# Reshaping an antibody interface against an Acinetobacter Lar protein

The target, a Lar family restriction alleviation protein from Acinetobacter (possibly one domain): MDFQNIIKARQAITDKHGTKKPQLTFGGEMPCPICDKGTLGYQISAVNGHINASCETEECVHWME

The starting antibody Fv: VH: QVQLVQSGAEVKKPGASVKVSCKASGYISTNDYIHWVRQAPGQRLEWMGWILPDYGMTRYSQKFQDRVTITRDTSTTTAYMELSSLRSEDTAVYYCALMRVTDDGYTIDIWGQGTMVTVSS VL: DIVMTQSPDSLAVSLGERATINCKSSQSLLSSSTKKNALAWYQQKPGQPPNLLIYWESTRASGVPDRFSGSGSGTDFTLTISSLQAEDVAVYYCHQLYSETTTFGGGTKVEIK

In silico complex, binder last:
């Protein structure tokens, strides 16, 4: 997986939600900042603030923390 | 100007653990990564893992994932690398390095001075 | 992990002559975001940490002399020292930063013939 794409997508999520862990684990989605075509879906853990994310566009970006 | 200052040399016996510190002076972005790289005498550079500031997120080399733990102390801008179950082949210089993320991509351009860890009976 | 293979293991070059160091990756390092290969070159002298020479295949780091240049084609990458100087005696490493799990080449020792 292209590390530059992970870094950029992660930044977009933290720009929207901040850097602190949430009170409750939640999911969200946004227009994918990498491909500009798909939807980037993500989940942010209340335990540690870690992010799991995947773009619906094939071979765009995905990662688990 | 950012500098990375590492803790001093260590001598350990087989089976022990070592914890090396890496303190950043100067400004570090929340987007910047701290990498750990080691080098045994006369051998190649060997990547061990990284940590992402503010989140405590880590990635480890497959070779080291069972024995290495990378942590940080947010209040002191210090990262730590702990290697357990030491063997003689773990004798090496251990470096921390800063990966800075910019508009042009990312680079590892700032390295700590290195910490010699010697594992001997 | 992406395997990085450097050649040669060592190289002896006369002062003022060209030194050429090769590095091959086991897969593409081309970032779709930057349209550049995520490959760096480092110089390391005894007792010192590595110093960054080249990043993103061909971009020289600040303060690096223009006798150092990087290039590549596909998975084959080259560091060229156009006119070797005495201070260039060192070990040189290529480094892929395409993956979250980055890897180094085995190094090339450059000596004066």
């Amino acid at each position: 997986m292209d590390f530059q794409n992970i870094i950029k997508a992660r930044q977009a999520i933290t720009d929207k939600h901040g850097t602190k862990k949430p009170q409750l684990t939640f999911g969200g989605e946004m227009p994918c900042p990498i491909c500009d075509k798909g939807t980037l879906g993500y989940q942010i853990s209340a335990v540690n603030g870690h992010i799991n994310a995947s773009c619906e566009t094939e071979e765009c970006v995905h990662w688990m923390e | 100007q950012v500098q990375l200052v590492q803790s001093g040399a260590e001598v350990k016996k087989p089976g022990a653990s070592v914890k090396v510190s890496c303190k950043a002076s100067g400004y570090i972005s929340t987007n910047d990564y701290i990498h750990w790289v080691r080098q045994a005498p006369g051998q190649r550079l060997e990547w061990m893992g990284w940590i992402l500031p503010d989140y405590g997120m880590t990635r480890y080399s497959q070779k080291f994932q069972d024995r290495v733990t990378i942590t940080r102390d947010t209040s002191t801008t210090t990262a730590y690398m702990e290697l357990s179950s030491l063997r003689s082949e773990d004798t090496a210089v251990y470096y921390c390095a800063l990966m800075r993320v910019t508009d042009d991509g990312y680079t590892i351009d700032i390295w700590g001075q290195g910490t010699m860890v010697t594992v001997s009976s | 992990d992406i395997v990085m293979t450097q050649s040669p293991d060592s190289l002896a070059v006369s002062l003022g002559e060209r030194a050429t160091i090769n590095c091959k990756s086991s897969q593409s390092l081309l970032s779709s975001s930057t349209k550049k290969n995520a490959l760096a070159w480092y110089q390391q002298k005894p007792g010192q940490p590595p110093n960054l020479l080249i990043y993103w295949e061909s971009t020289r780091a600040s303060g690096v002399p223009d006798r150092f240049s990087g290039s590549g084609s596909g998975t084959d990458f080259t560091l060229t020292i156009s006119s070797l100087q005495a201070e260039d005696v060192a070990v040189y490493y290529c480094h892929q930063l395409y993956s979250e799990t980055t890897t180094f080449g085995g190094g090339t020792k450059v000596e004066i013939k």

The site centres on the target's N-terminal helix, with hydrophobic F3, I6 and I7 among polar Q4, N5, R10, Q11 and T14. Nearby lie D2, T19, H50 and E65. Antibody residues are marked HC (heavy chain) or LC (light chain), unmarked residues belong to the target, and numbering is sequential along each chain.

All structures and outcomes are computed, with no experiment to confirm them. Each design modifies the current lead, initially the starting antibody.

## LC W56F/E100K

Problem: LC W56 (CDR-L2) grazes Q4, and LC E100 (CDR-L3) rests against F3 and I6. Does LC W56F/E100K hurt predicted binding?

Solution: Yes, it hurts predicted binding. The phenylalanine meets Q4, while the lysine keeps F3 but loses I6. That loss or the charge reversal may be responsible, though neither mutation is isolated.

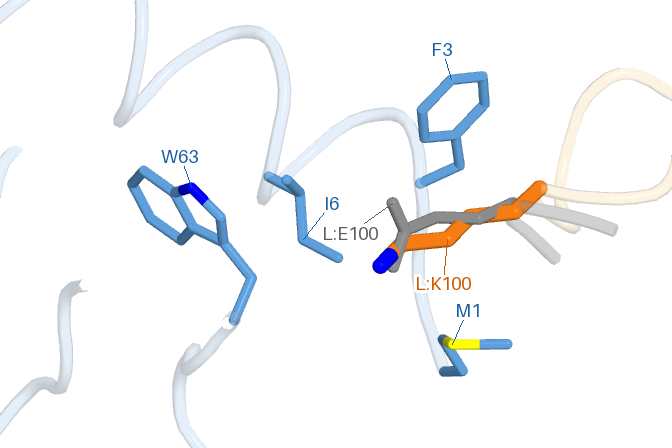
LC E100K beside M1, F3, I6 and W63, with the old side chain gray, the new orange and target residues blue. In every panel, a dashed line is a polar contact in that particular model; the text goes by what most predictions agree on, which may be fewer bonds.

## HC N31Q and LC L30I/S31Y

Problem: HC N31 (CDR-H1) contacts Q11. In CDR-L1, LC L30 skims D2 and LC S31 hydrogen-bonds to it. Would HC N31Q with LC L30I/S31Y be predicted to mature affinity?

Solution: No, modelled affinity erodes. The glutamine hardly reaches Q11, and the isoleucine has no stable contact. The tyrosine engages D2 and Q4, but LC S32 loses its hydrogen bonds to D2 and N5, suggesting that bulk displaces the loop.

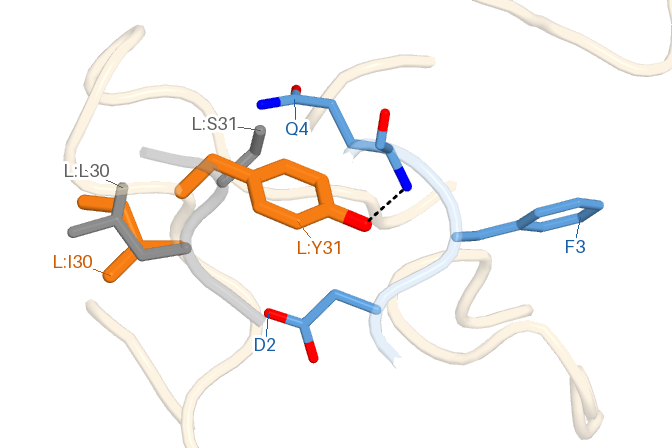
LC L30I/S31Y near D2, F3 and Q4, with the old binder overlaid on the new pose.

## HC Y33I and LC E100K

Problem: HC Y33 (CDR-H1) covers F3 and I7, while LC E100 touches F3 and I6. What does HC Y33I with LC E100K do to the modelled complex?

Solution: It is predicted to weaken greatly. No reliable pose emerges, so contacts cannot explain why, though both mutations alter neighbours of F3.

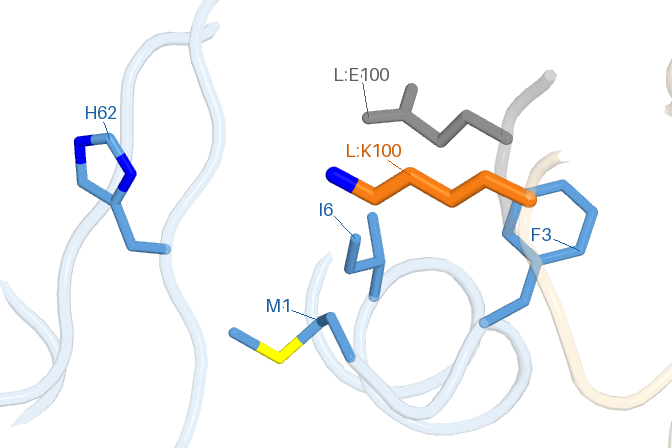
LC E100K with M1, F3, I6 and H62.

## LC S31N/Y98L

Problem: LC S31 hydrogen-bonds to D2. LC Y98 (CDR-L3) lies against M1 and D2 and pairs backbones with F3. Does LC S31N/Y98L hurt predicted binding?

Solution: Yes, computed binding suffers. The asparagine bonds to D2 and N5, and the leucine keeps the backbone pairing but loses M1. Added polar contact may not repay the lost aromatic surface.

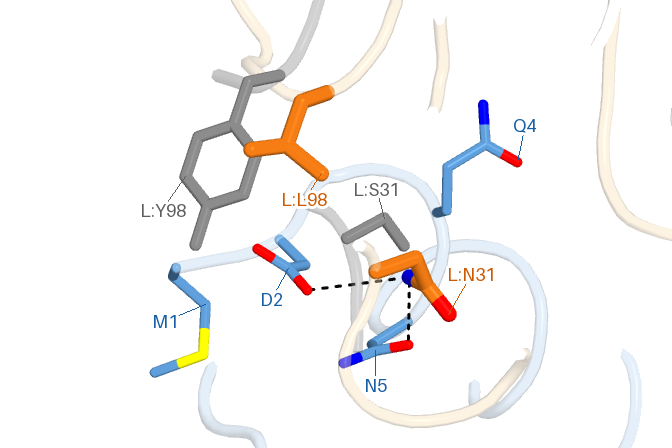
LC S31N/Y98L with M1, D2, Q4 and N5.

## HC Y33H and LC S33A

Problem: HC Y33 contacts F3 and I7, while LC S33 (CDR-L1) touches Q4 and hydrogen-bonds to N5. Would HC Y33H with LC S33A be expected to mature affinity?

Solution: No, predicted affinity erodes. Both replacements retain their packing, but alanine cannot bond to N5, and HC Y55 loses its backbone bond to H50. Either loss could matter.

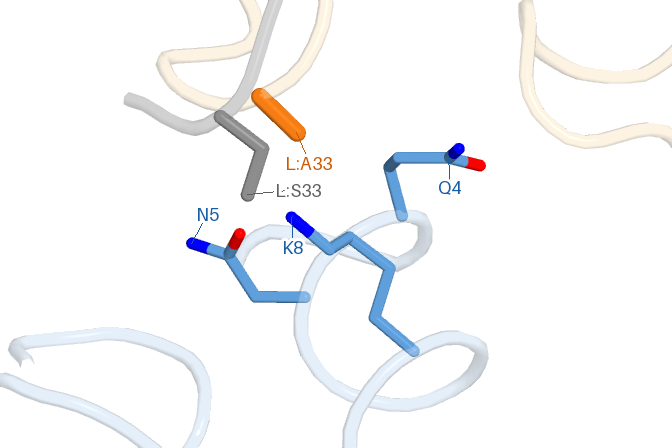
LC S33A with Q4, N5 and K8.

## LC S32G/Y98Q

Problem: LC S32 hydrogen-bonds to D2 and N5, and LC Y98 contacts M1, D2 and F3. What does LC S32G/Y98Q do to the complex's predicted strength?

Solution: It weakens the modelled complex and leaves the pose uncertain. Glycine might loosen CDR-L1, while glutamine removes an aromatic surface.

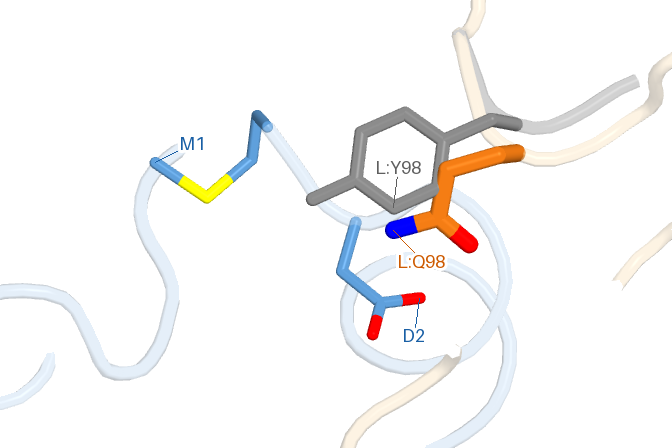
LC Y98Q with M1 and D2.

## HC G56S/R59S and LC S31A

Problem: In CDR-H2, HC G56 brushes H50 and HC R59 hydrogen-bonds to the M64 backbone. LC S31 bonds to D2. Does HC G56S/R59S with LC S31A hurt predicted binding?

Solution: Yes, it hurts modelled binding. Neither new serine holds a contact, and the alanine touches Q4 instead of bonding to D2. Depriving that carboxylate of a hydroxyl partner is one plausible cost.

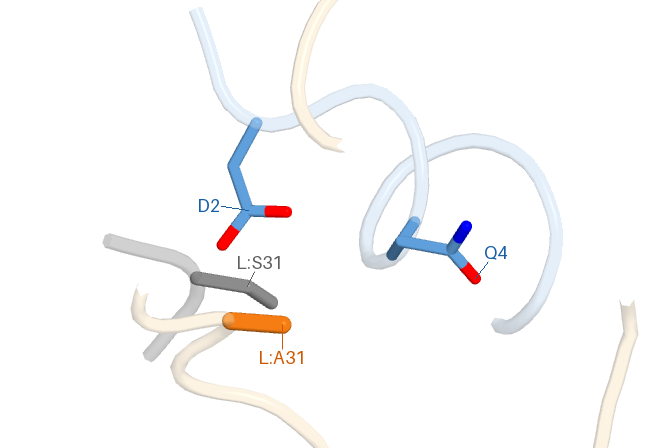
LC S31A with D2 and Q4.

## HC M57S and LC T34V

Problem: HC M57 (CDR-H2) leans on E65, and LC T34 (CDR-L1) on Q4. Would HC M57S with LC T34V be predicted to mature affinity?

Solution: Yes, computed affinity matures, and this becomes the current lead. The serine adds a hydrogen bond to E65, while the valine stays against Q4. A hydroxyl probably suits the acidic partner better than methionine does, although valine may contribute.

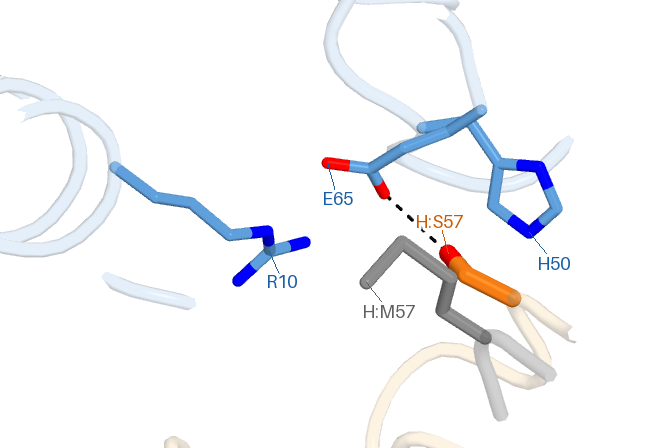
HC M57S with R10, H50 and E65.

## HC Y33F and LC S33N/E100S

Problem: HC Y33 touches F3 and I7, LC S33 bonds to N5, and LC E100 touches F3 and I6. What does HC Y33F with LC S33N/E100S do to the modelled complex?

Solution: Its predicted strength falls. The phenylalanine preserves packing and the asparagine bonds to N5 and K8, but the serine misses I6. Lysine there also lost I6, suggesting that this contact matters.

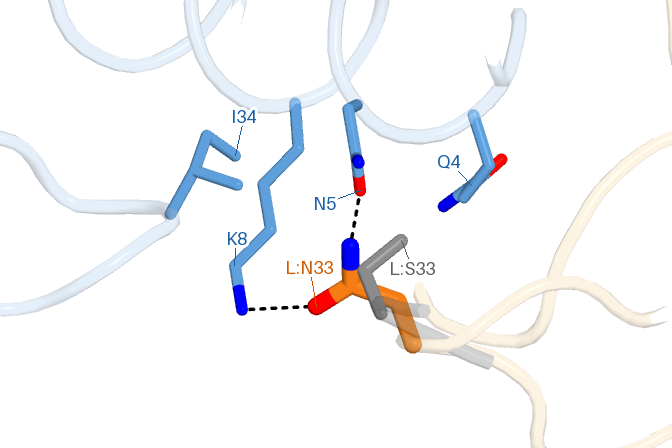
LC S33N with Q4, N5, K8 and I34.

## HC Y33V/S57Y/Y106E

Problem: HC Y33 contacts F3 and I7, HC S57 bonds to E65, and HC Y106 (CDR-H3) lies against Q4 and I7. Does HC Y33V/S57Y/Y106E hurt predicted binding?

Solution: Yes, predicted binding suffers severely. Without a dependable pose, the causes are guesses: charge beside hydrophobic I7, or crowding near E65.

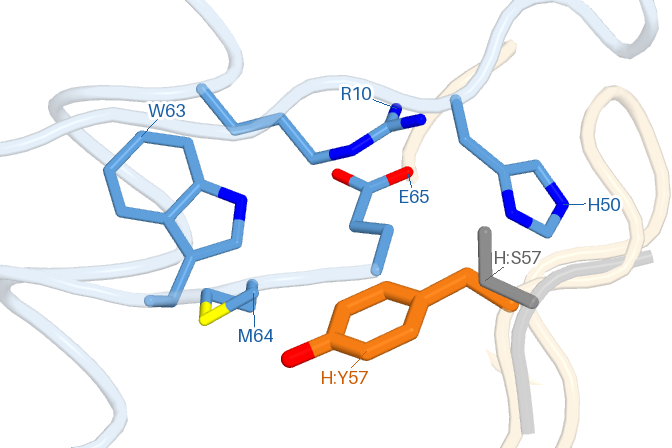
HC S57Y with R10, H50, W63, M64 and E65.

## HC Y55W/Y106F and LC V34L

Problem: HC Y55 (CDR-H2) touches R10, and its backbone bonds to H50. HC Y106 contacts Q4 and I7, and LC V34 contacts Q4. Would HC Y55W/Y106F with LC V34L be expected to mature affinity?

Solution: No, predicted affinity stays about flat, and the current lead stands. The tryptophan additionally reaches T14, T19 and G49, while the other replacements keep their partners. These conservative mutations seem tolerated, though opposing effects could cancel.

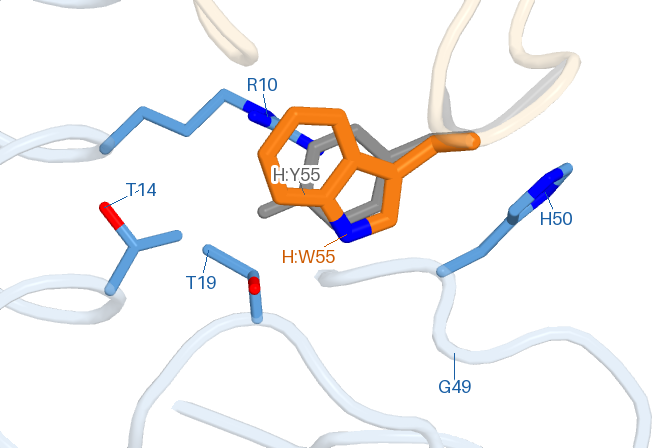
HC Y55W with R10, T14, T19, G49 and H50.

## HC T30A and LC W56F

Problem: HC T30 (CDR-H1) rests on T19, and LC W56 only grazes Q4. What does HC T30A with LC W56F do to the complex's predicted strength?

Solution: It strengthens the modelled complex and becomes the current lead. The alanine keeps T19, the phenylalanine settles against Q4, and HC Y55 gains G49 and a bond to the T19 backbone. Smaller side chains may permit a closer fit. LC W56F succeeding here points to LC E100K as the earlier liability.

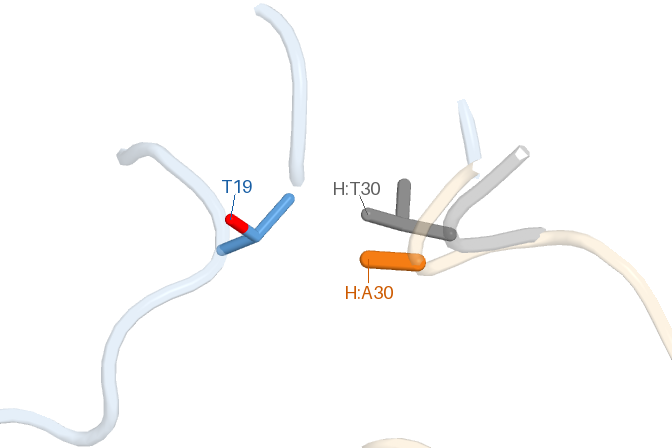
HC T30A with T19.

## HC N31T/S57M and LC V34S

Problem: HC N31 now hydrogen-bonds to R10, Q11 and T14. HC S57 bonds to E65, and LC V34 touches Q4. Does HC N31T/S57M with LC V34S hurt predicted binding?

Solution: Yes, computed binding drops sharply. The threonine merely brushes Q11, the methionine touches E65 without bonding, and the serine bonds to Q4. Lost heavy-chain hydrogen bonds probably outweigh that gain.

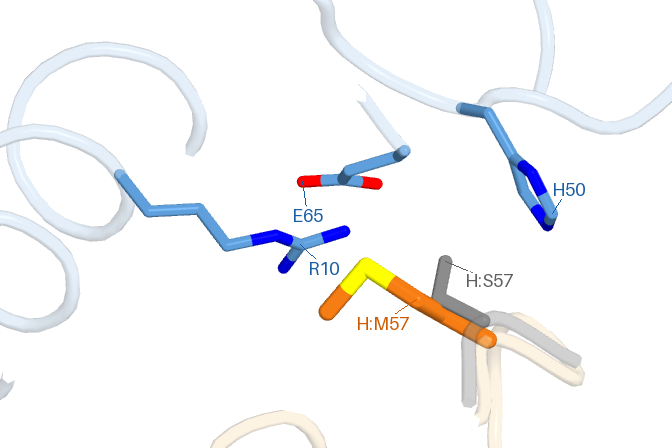
HC S57M with R10, H50 and E65.

## HC Y33I/D54E/R59M

Problem: HC Y33 covers F3 and I7, HC D54 (CDR-H2) has no lasting contact, and HC R59 bonds to the M64 backbone. Would HC Y33I/D54E/R59M be predicted to mature affinity?

Solution: Yes, modelled affinity matures, making this the current lead. The isoleucine retains F3 and I7, while neither other replacement holds the target. The contacts do not clearly explain the gain. HC Y33I fared badly alongside LC E100K, so its context appears to matter.

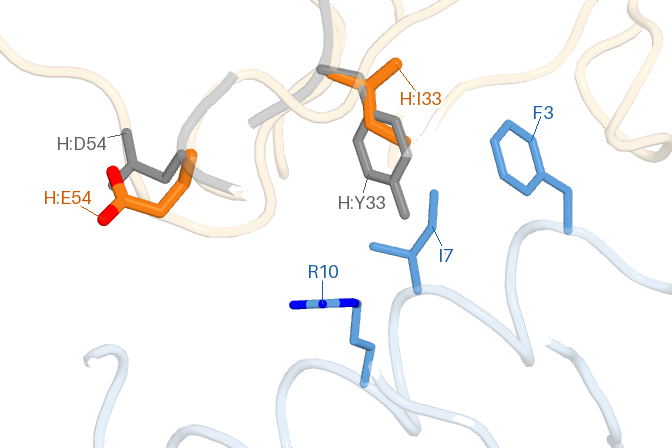
HC Y33I/D54E with F3, I7 and R10.

## HC N31R and LC S33I

Problem: HC N31 bonds to R10, Q11 and T14, while LC S33 bonds to N5 and touches target I34. What does HC N31R with LC S33I do to the modelled complex?

Solution: It is predicted to weaken greatly, with no trustworthy pose. Arginine may repel R10, and isoleucine lacks a hydroxyl for N5.

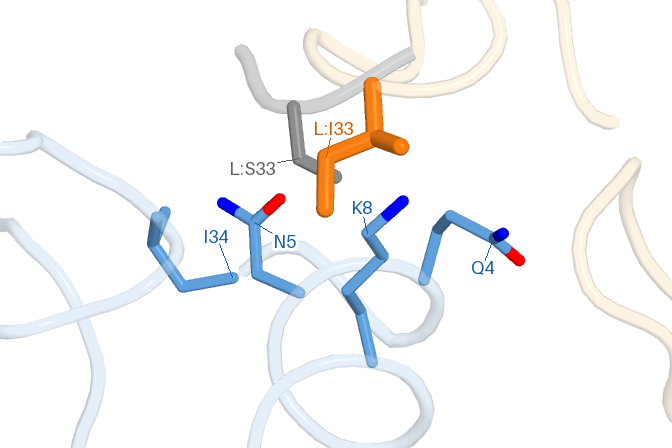
LC S33I with Q4, N5, K8 and I34.

## What this target wants

The best design carries HC T30A/Y33I/D54E/M57S/R59M and LC T34V/W56F, and is predicted to bind far better than the starting antibody.

Its sequence: VH: QVQLVQSGAEVKKPGASVKVSCKASGYISANDIIHWVRQAPGQRLEWMGWILPEYGSTMYSQKFQDRVTITRDTSTTTAYMELSSLRSEDTAVYYCALMRVTDDGYTIDIWGQGTMVTVSS VL: DIVMTQSPDSLAVSLGERATINCKSSQSLLSSSVKKNALAWYQQKPGQPPNLLIYFESTRASGVPDRFSGSGSGTDFTLTISSLQAEDVAVYYCHQLYSETTTFGGGTKVEIK

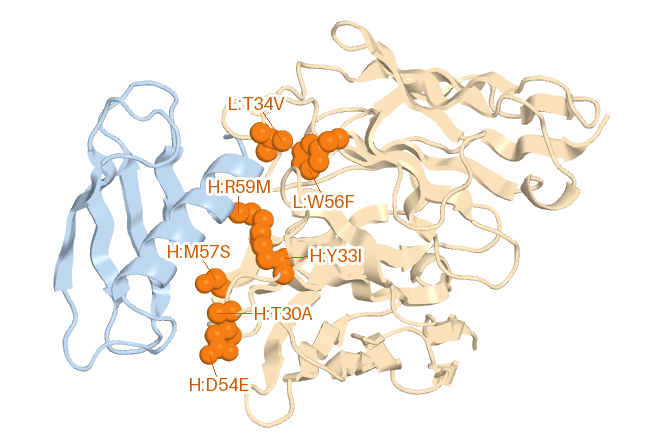
The final complex, with the target pale blue, the binder pale orange and mutated side chains as orange spheres.

The predictions favor hydrophobic cover for F3 and I7, supplied by HC I33, HC W50, HC M99 and HC Y106. LC E100 reaches F3 and I6, LC Y98 lies against D2, and LC V34 and LC F56 meet Q4.

Around this core, they favor compact hydrogen-bonding side chains: serines at LC 31 to 33 for D2 and N5, HC N31 for R10, Q11 and T14, and HC S57 for H50 and E65. HC 55 appears to accept either tyrosine or tryptophan against R10.

They disfavor enlarging those compact residues, removing their polar groups, replacing LC E100 or LC Y98, and placing charge at HC 106. Because every design combines mutations, these single-position preferences remain inferences.